Student: The target is an RNase H type-1 domain-containing protein from Candidatus Peregrinibacteria.

Target sequence: MGGTLNLYTDGGSRGNPGQAAIACVIEDPARGILLKEYAEVIGIETNNVAEYRALIEGLRIAKRYHPNKLVCHLDSELIVRQLNGTYRVKMEHLKQFVDEVQELAQSFSDITFVHIPREDNHRADALVNKALDNHPSPKYGS

Starting minibinder: MLEILRIKFYLEGKKLILEEEFKGEIKRNEVDLSDEEVKKLKKNLEKYKDESGIPGVFSFEIEMEPSGDKDEIAIELLVDLVFLANR

Folding the sequences together gives this model.
């Protein structure tokens, strides 16, 4: 694969914190094809941790395609600003996620992180919701 | 183009105070906490208090788009501080 690939990631929880899932979508825009959809329930997490873990798993999967350029699309402005160096990272657990993303990013010769509106991330969002629907939390009295 | 969001978190008794300043507007929210949540938050705030120089106050500034969801960012950071500090 020698071209540009698009990575879309989303992570979320039902409740914050709550039962969380992650998803990623990888496309080849030059060919107009979908290369991969992935989703996974990850247990009880915060929204921010789920978003970071979605990106980390998305990067691991995208690495297998060896793109010349990877454009990573996230609907979390905070995370994009943290990755592009506009925030100081204060919490050690968030710092570890930033460090892991930066380490994985070294595998790509050209990688960018861009913020997109939530409505433009609907495929990844739908995968998160489907994963959570298929793996419901225990309910009271059940 | 980018605007500065300024956020402070601190305790007043069993209430967690969230102060936000964005585009010249100041907003204050309160969350009532359980005794356990107060204990956990004090531990987390001690970890971050060196930035502000004021004990028990976490201060944070971030540049963001004028259309950015400042309330969502602030609340999610708050939840991170409370829950992840208790690992």
């Amino acid at each position: 694969m020698g071209g540009t690939l698009n990575l879309y990631t989303d992570g979320g929880s039902r409740g914050n914190p709550g039962q969380a899932a992650i998803a990623c979508v990888i496309e080849d825009p030059a060919r107009g094809i979908l290369l991969k959809e992935y989703a996974e329930v990850i247990g009880i997490e915060t929204n921010n941790v789920a978003e970071y873990r979605a990106l980390i798993e998305g990067l691991r999967i995208a690495k297998r395609y060896h793109p010349n350029k990877l454009v990573c699309h996230l609907d979390s402005e905070l995370i994009v600003r943290q990755l592009n160096g506009t925030y100081r990272v204060k919490m050690e657990h968030l710092k570890q996620f930033v460090d892991e993303v930066q380490e994985l990013a070294q595998s790509f010769s050209d990688i960018t992180f861009v913020h997109i509106p939530r409505e433009d991330n609907h495929r990844a969002d739908a995968l998160v919701n489907k994963a959570l629907d298929n793996h419901p939390s225990p309910k009271y009295g059940s | 183009m980018l605007e500065i969001l300024r956020i402070k978190f601190y305790l007043e008794g069993k209430k967690l105070i969230l102060e936000e300043e964005f585009k010249g507007e100041i907003k204050r929210n309160e969350v009532d906490l359980s005794d356990e949540e107060v204990k956990k938050l004090k531990k987390n705030l001690e970890k971050y208090k060196d930035e502000s120089g004021i004990p028990g106050v976490f201060s944070f500034e971030i540049e963001m788009e004028p259309s950015g969801d400042k309330d969502e960012i602030a609340i999610e950071l708050l939840v991170d501080l409370v829950f992840l500090a208790n690992r």

Every structure and binding outcome here is computed, and none is measured.

Is predicted binding lost with E63I?

Tutor: Yes, it declines sharply, and the candidate has no reliable placement on the target. The binder's Glu63, on strand 4, only grazes target Arg81, so its contacts do little to explain such a large cost for swapping a charge for a hydrophobic branch.

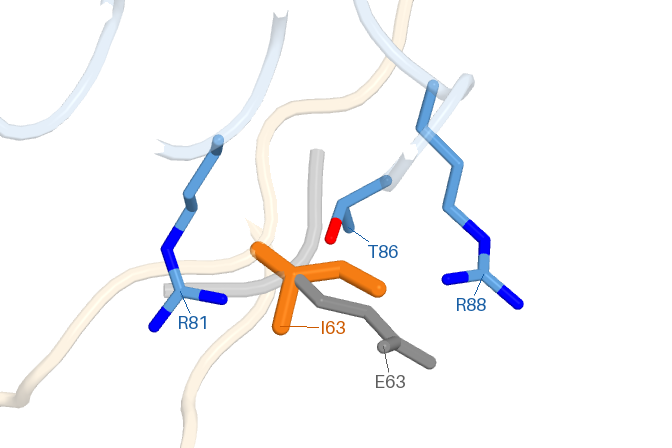
E63I beside target Arg81, Thr86 and Arg88, with the old side chain gray, the new one orange and target residues blue. The close-ups each come from a single predicted structure, whose polar contacts are dashed; the text goes by what most predictions agree on, which may be fewer bonds.

Student: Sort L84Q into one of three bins: stronger binder, weaker binder, or no change.

Tutor: A much weaker binder, by prediction. Leu84, on the binder's helix 2, rests against target Thr46, Val49 and His93. With glutamine, no convincing complex forms, perhaps because a neutral amide gives up hydrophobic packing without offering enough in return.

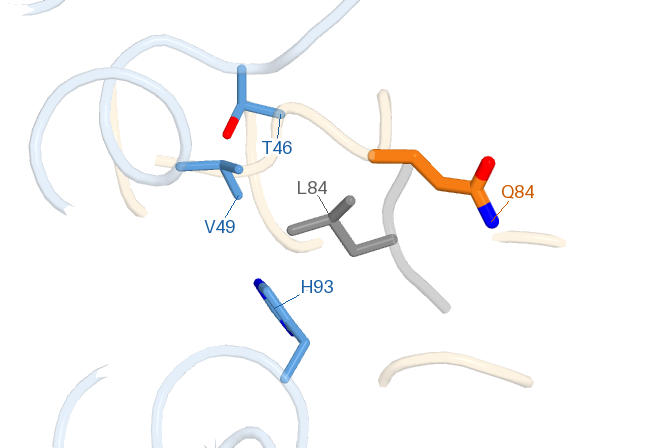
L84Q overlaid on the earlier design's pose, with target Thr46, Val49 and His93.

Student: Do E65R and F83V together leave affinity intact?

Tutor: No, predicted affinity drops steeply, and the binder's position becomes uncertain. Its loop residue Glu65 makes a backbone hydrogen bond to target Glu77 and a salt bridge with Arg81, while its Phe83, on helix 2, lies against target Pro17 and Thr46. Arginine could repel Arg81, and valine covers less surface than a ring. Either edit could be responsible.

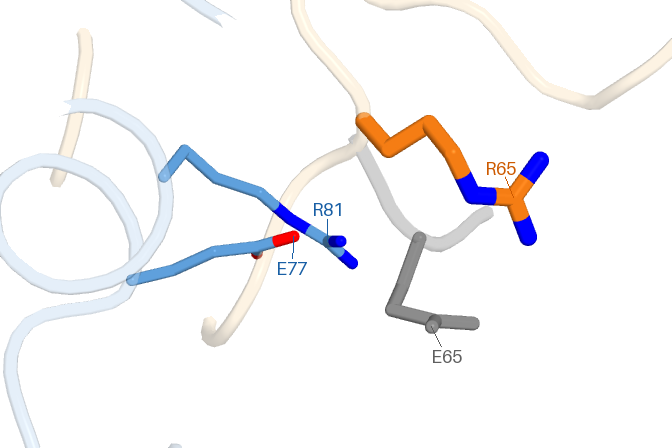
E65R overlaid on the earlier design's pose, with target Glu77 and Arg81.

Student: How would E76Y change the interaction with the target?

Tutor: It is predicted to weaken it greatly. Glu76, on the binder's helix 2, hydrogen-bonds to target Asn47. The tyrosine candidate finds no dependable pose, which suggests that a bulky ring fits poorly in this polar patch.

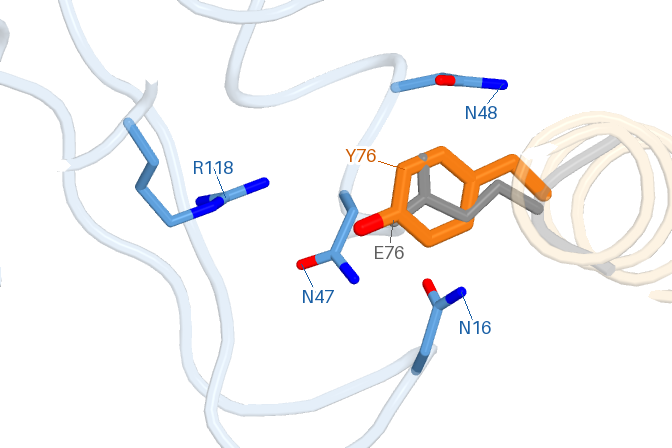
E76Y with target Asn16, Asn47, Asn48 and Arg118.

Student: Is binding lost with Y48K?

Tutor: Yes, modelled binding falls a long way. Tyr48, in a binder loop, leans on target Met91, and aromatic rings pair well with methionine. Lysine probably makes a poor substitute for that flat surface, though the complex is too uncertain to show its contacts.

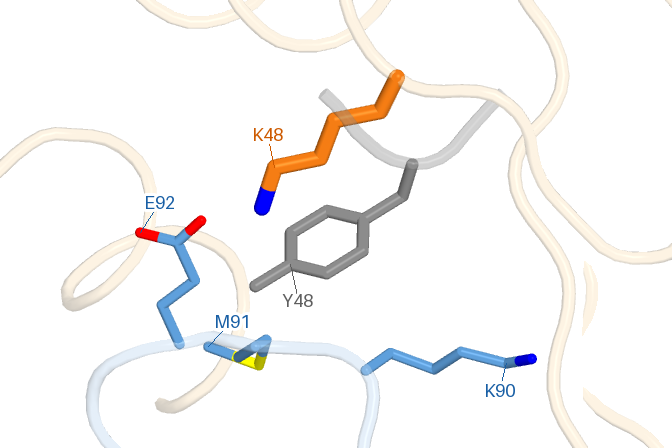
Y48K superimposed on the earlier design's pose, with target Lys90, Met91 and Glu92.

Student: Where does V79L with D80S belong: stronger, weaker or unchanged?

Tutor: Far weaker in the prediction, with no trustworthy pose. Both sit on the binder's helix 2. Val79 touches target Asn16, while Asp80 hydrogen-bonds to target Thr46 and Asn48 and nestles against Met91 and His93. Serine may be too short to keep those bonds, or leucine may crowd its neighbours. This candidate cannot separate the two.

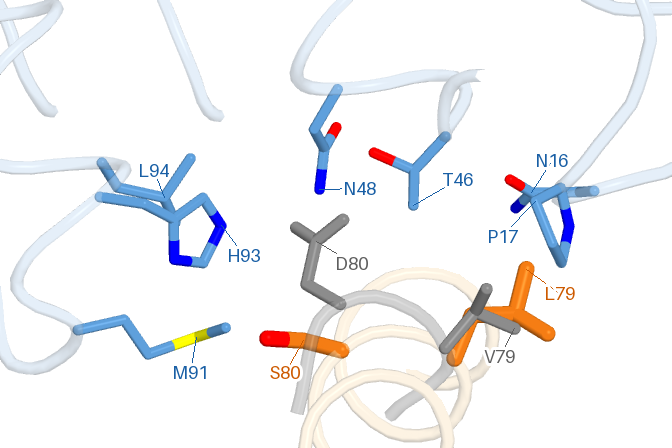
D80S and V79L on the earlier design's pose, with target Asn16, Thr46, Asn48, Met91 and His93 among the residues drawn.

Student: Does L2I leave the binder's affinity intact?

Tutor: No, computed affinity drops heavily. The binder's Leu2, in a loop at the start of the chain, lies against target Arg81. Isoleucine merely moves a branch closer to the backbone, yet no clear binding mode remains. The contacts don't account for so large an effect.

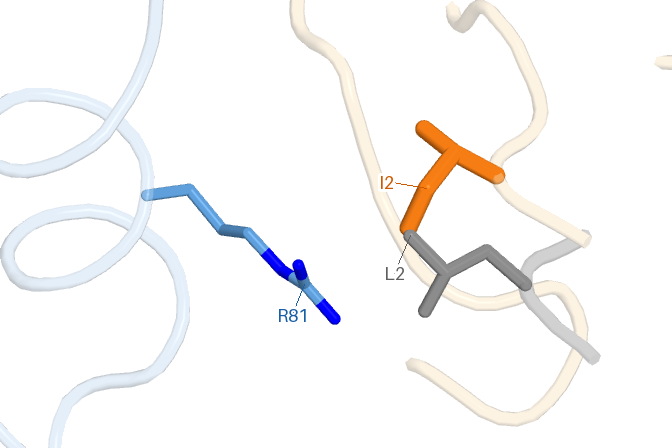
L2I with target Arg81.

Student: How would E76N change the interaction?

Tutor: It is predicted to strengthen it. Where the binder's Glu76 hydrogen-bonds to target Asn47, Asn76 bonds to target Asn16. Elsewhere, binder Ser59 gains a backbone hydrogen bond to target Lys90, and binder Leu84 loses touch with target Val49. Considering tyrosine too, a compact polar side chain seems to suit position 76. This candidate replaces the starting design as the current lead.

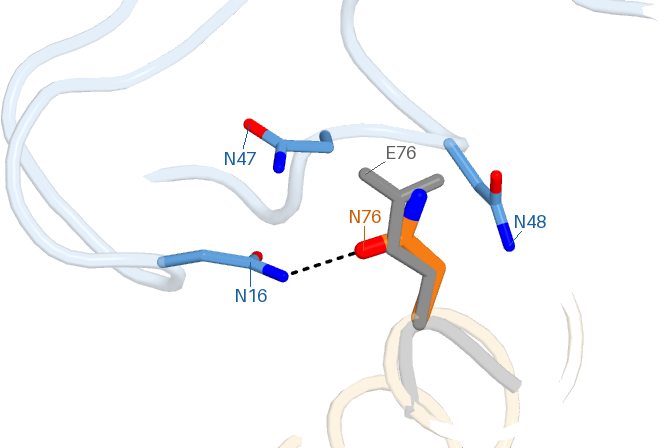
E76N with target Asn16, Asn47 and Asn48.

Student: Is binding lost when E65D and R87I are added to the current lead?

Tutor: No, predicted binding is roughly preserved. Both are binder loop positions. Asp65 keeps the backbone hydrogen bond to target Glu77 but gives up the packing there and the salt bridge with target Arg81. Arg87 pairs with target Glu45, whereas Ile87 has no lasting contact. A salt bridge from binder Glu72 to target Arg118 also goes. These charge pairs may add little, as is common near water. Neither edit is carried forward.

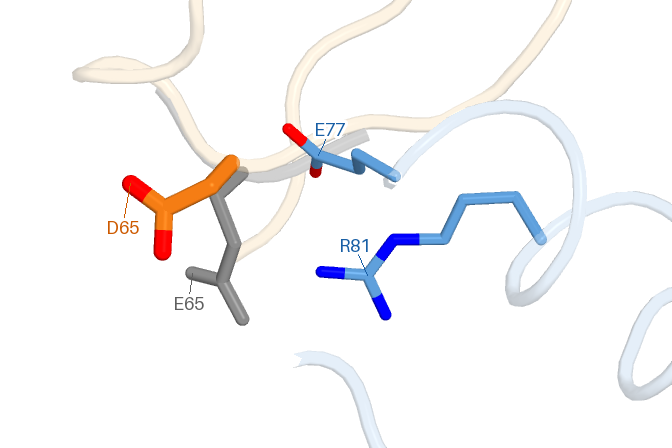
E65D with target Glu77 and Arg81.

Student: Sort F83I with R87N: stronger binder, weaker binder, or no change.

Tutor: A far weaker binder is predicted, with no settled pose. In the current lead, Phe83 spans target Pro17, Ile44 and Thr46, and Arg87 pairs with target Glu45. The previous candidate tolerates losing that salt bridge, so the missing ring is the likelier cause, although neither edit appears alone.

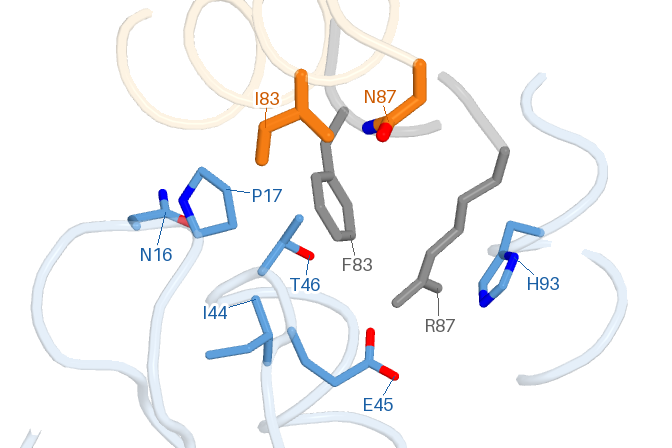
F83I and R87N on the earlier design's pose, with target residues including Pro17, Ile44, Glu45 and Thr46.

Student: Do F60Y and L84E leave affinity intact?

Tutor: Predicted affinity actually increases. On the binder's strand 4, Phe60 touches target Leu78, whereas Tyr60 hydrogen-bonds to target Gln82 and lies along Lys90. Binder Glu84 contacts target His93, as leucine does. Binder Asp80 gains a hydrogen bond to that histidine and trades target Met91 for Leu94. Binder Glu61 also meets target Tyr87, while binder Met64 leaves target Glu77. This comparison alone cannot divide the credit, and both edits enter the current lead.

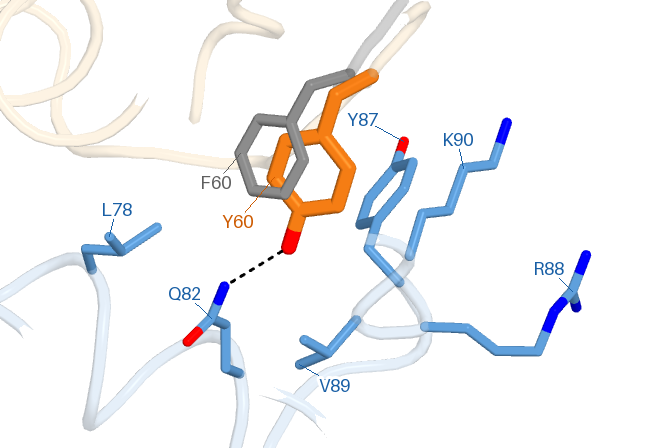
F60Y with target Leu78, Gln82, Tyr87, Arg88, Val89 and Lys90.

Student: How would E84L, restoring the leucine, change the interaction?

Tutor: It would weaken it, according to the prediction. Binder Leu84 still touches target His93, and binder Met64 returns to target Glu77. However, binder Asp80 loses its bond to His93 and its contact with target Leu94, and binder Glu61 leaves target Tyr87. So glutamate itself helps when the binder carries Tyr60, and the current lead keeps it. Since glutamine fares badly here, albeit in the starting design, the useful feature may be negative charge near His93 more than polarity alone.

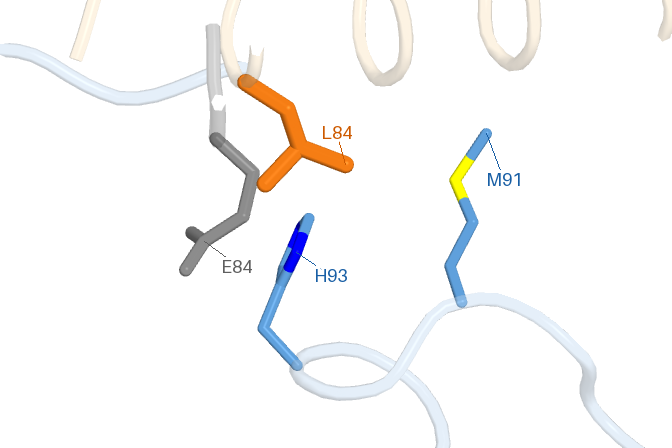
E84L with target Met91 and His93.

Student: Is binding lost with F58I?

Tutor: Yes, predicted binding declines. Phe58, on the binder's strand 4, covers target Lys90 and Met91, but isoleucine reaches only Lys90. The hydrogen bonds from binder Ser59 to target Lys90 and from binder Tyr60 to target Gln82 disappear. New contacts, including a bond from binder Tyr48 to the backbone of Lys90, apparently don't compensate. The ring may help seat the strand, and it stays.

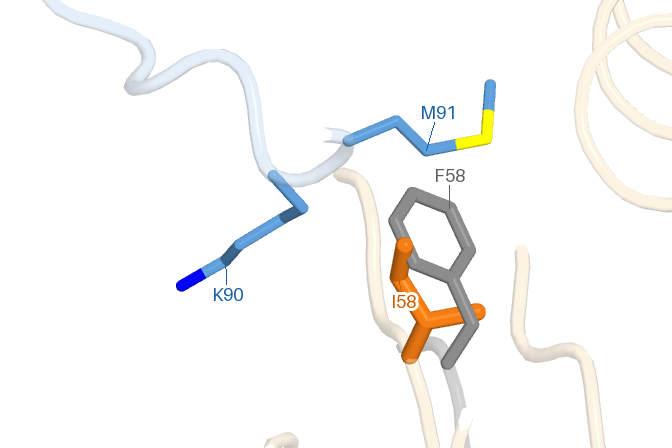
F58I with target Lys90 and Met91.

Student: Which bin takes G68Y with F83H: stronger, weaker or unchanged?

Tutor: Much weaker, as modelled, and the binder cannot be placed reliably. Its loop residue Gly68 only brushes target Glu77, while its Phe83 covers target Pro17, Ile44 and Thr46. Histidine is smaller and more polar than phenylalanine, and tyrosine could strain a loop that relies on glycine's flexibility. Either may be at fault, and neither is kept.

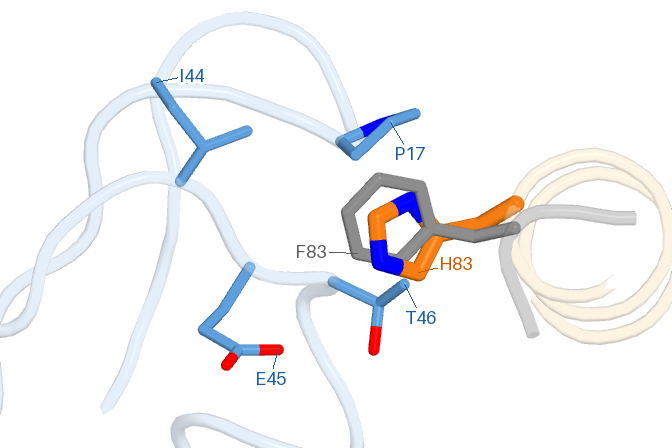
F83H overlaid on the earlier design's pose, with target Pro17, Ile44, Glu45 and Thr46.

Student: Does Y60E leave affinity intact?

Tutor: In fact, computed affinity rises. Binder Glu60 gives up tyrosine's hydrogen bond to target Gln82 but stays against Lys90. Further along the strand, binder Glu63 gains hydrogen bonds to target Thr86, including its backbone. Some packing is shed, between binder Ile62, Val79 and Asp80 and target Arg81, Thr46 and Leu94, respectively. A negative charge plausibly suits the lysine's surroundings, though no salt bridge to it appears. This candidate becomes the current lead.

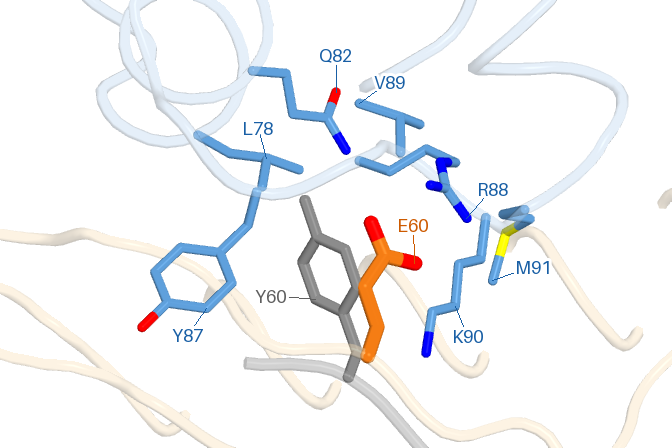
Y60E with target residues including Leu78, Gln82, Tyr87 and Lys90.

Student: How would L81G change the interaction?

Tutor: It is expected to weaken it severely. Leu81, on the binder's helix 2, sits against target Met91, and with glycine no credible complex emerges. Glycine removes the hydrophobic side chain and tends to destabilize helices, so both effects may contribute. The current lead keeps its leucine.

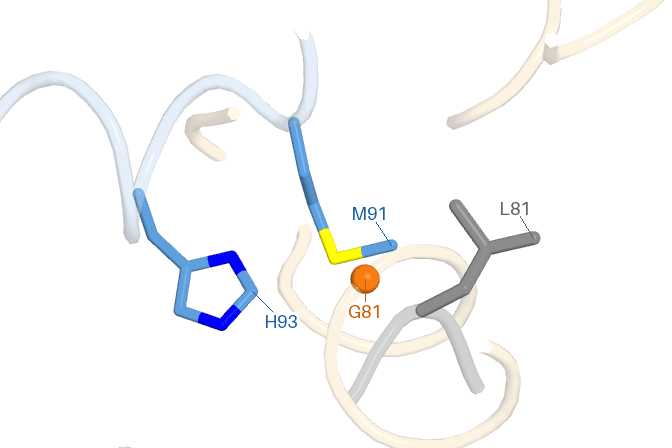
L81G superimposed on the earlier design's pose, with target Met91 and His93.

Student: Which candidate is best overall?

Tutor: The Y60E candidate, which differs from the start by F60E, E76N and L84E and is predicted to bind far better, with a confidently modelled interface.

Its sequence: MLEILRIKFYLEGKKLILEEEFKGEIKRNEVDLSDEEVKKLKKNLEKYKDESGIPGVFSEEIEMEPSGDKDEIAINLLVDLVFEANR

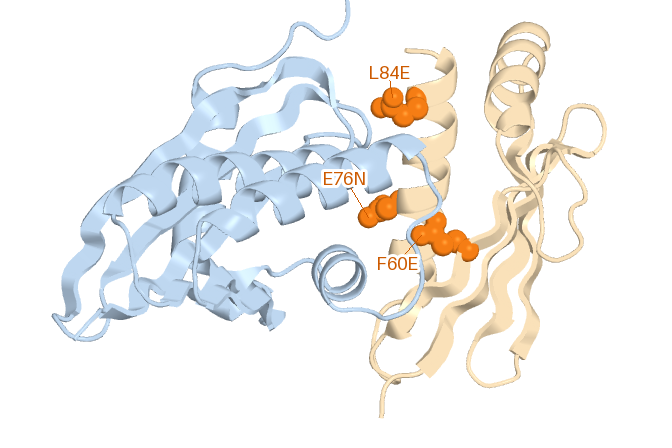
The whole final complex, with the target pale blue, the binder pale orange and side chains that differ from the start as orange spheres.

Student: What does this target want from a binder?

Tutor: On the binder's helix 2, the predictions favor a mix of polar and hydrophobic side chains. A compact Asn76 bonds to target Asn16, and Asp80 bonds to target Thr46, Asn48 and His93. Binder Glu84 is preferred beside that histidine, despite the like charge of target Glu45 nearby. The binder's Phe83 covers target Pro17, Ile44 and Thr46, and its Leu81 joins the rings of its Tyr48 and Phe58 around target Met91.

Along the binder's strand 4, they favor glutamates, with Glu60 against target Lys90 and Glu63 bonded to target Thr86. Binder Ile62, Ile73 and Leu77 surround target Leu78, though no candidate tests them.

The predictions argue against trimming the side chains around target Met91, or giving the binder tyrosine at 76, glutamine at 84, or isoleucine at 2 or 63. Every candidate that replaces binder Asp80 or Phe83 also fares far worse, although each carries a second edit. The salt bridges from binder positions 65 and 87 look more negotiable, so the predictions favor protecting the hydrophobic packing and the hydrogen bonds of helix 2 first.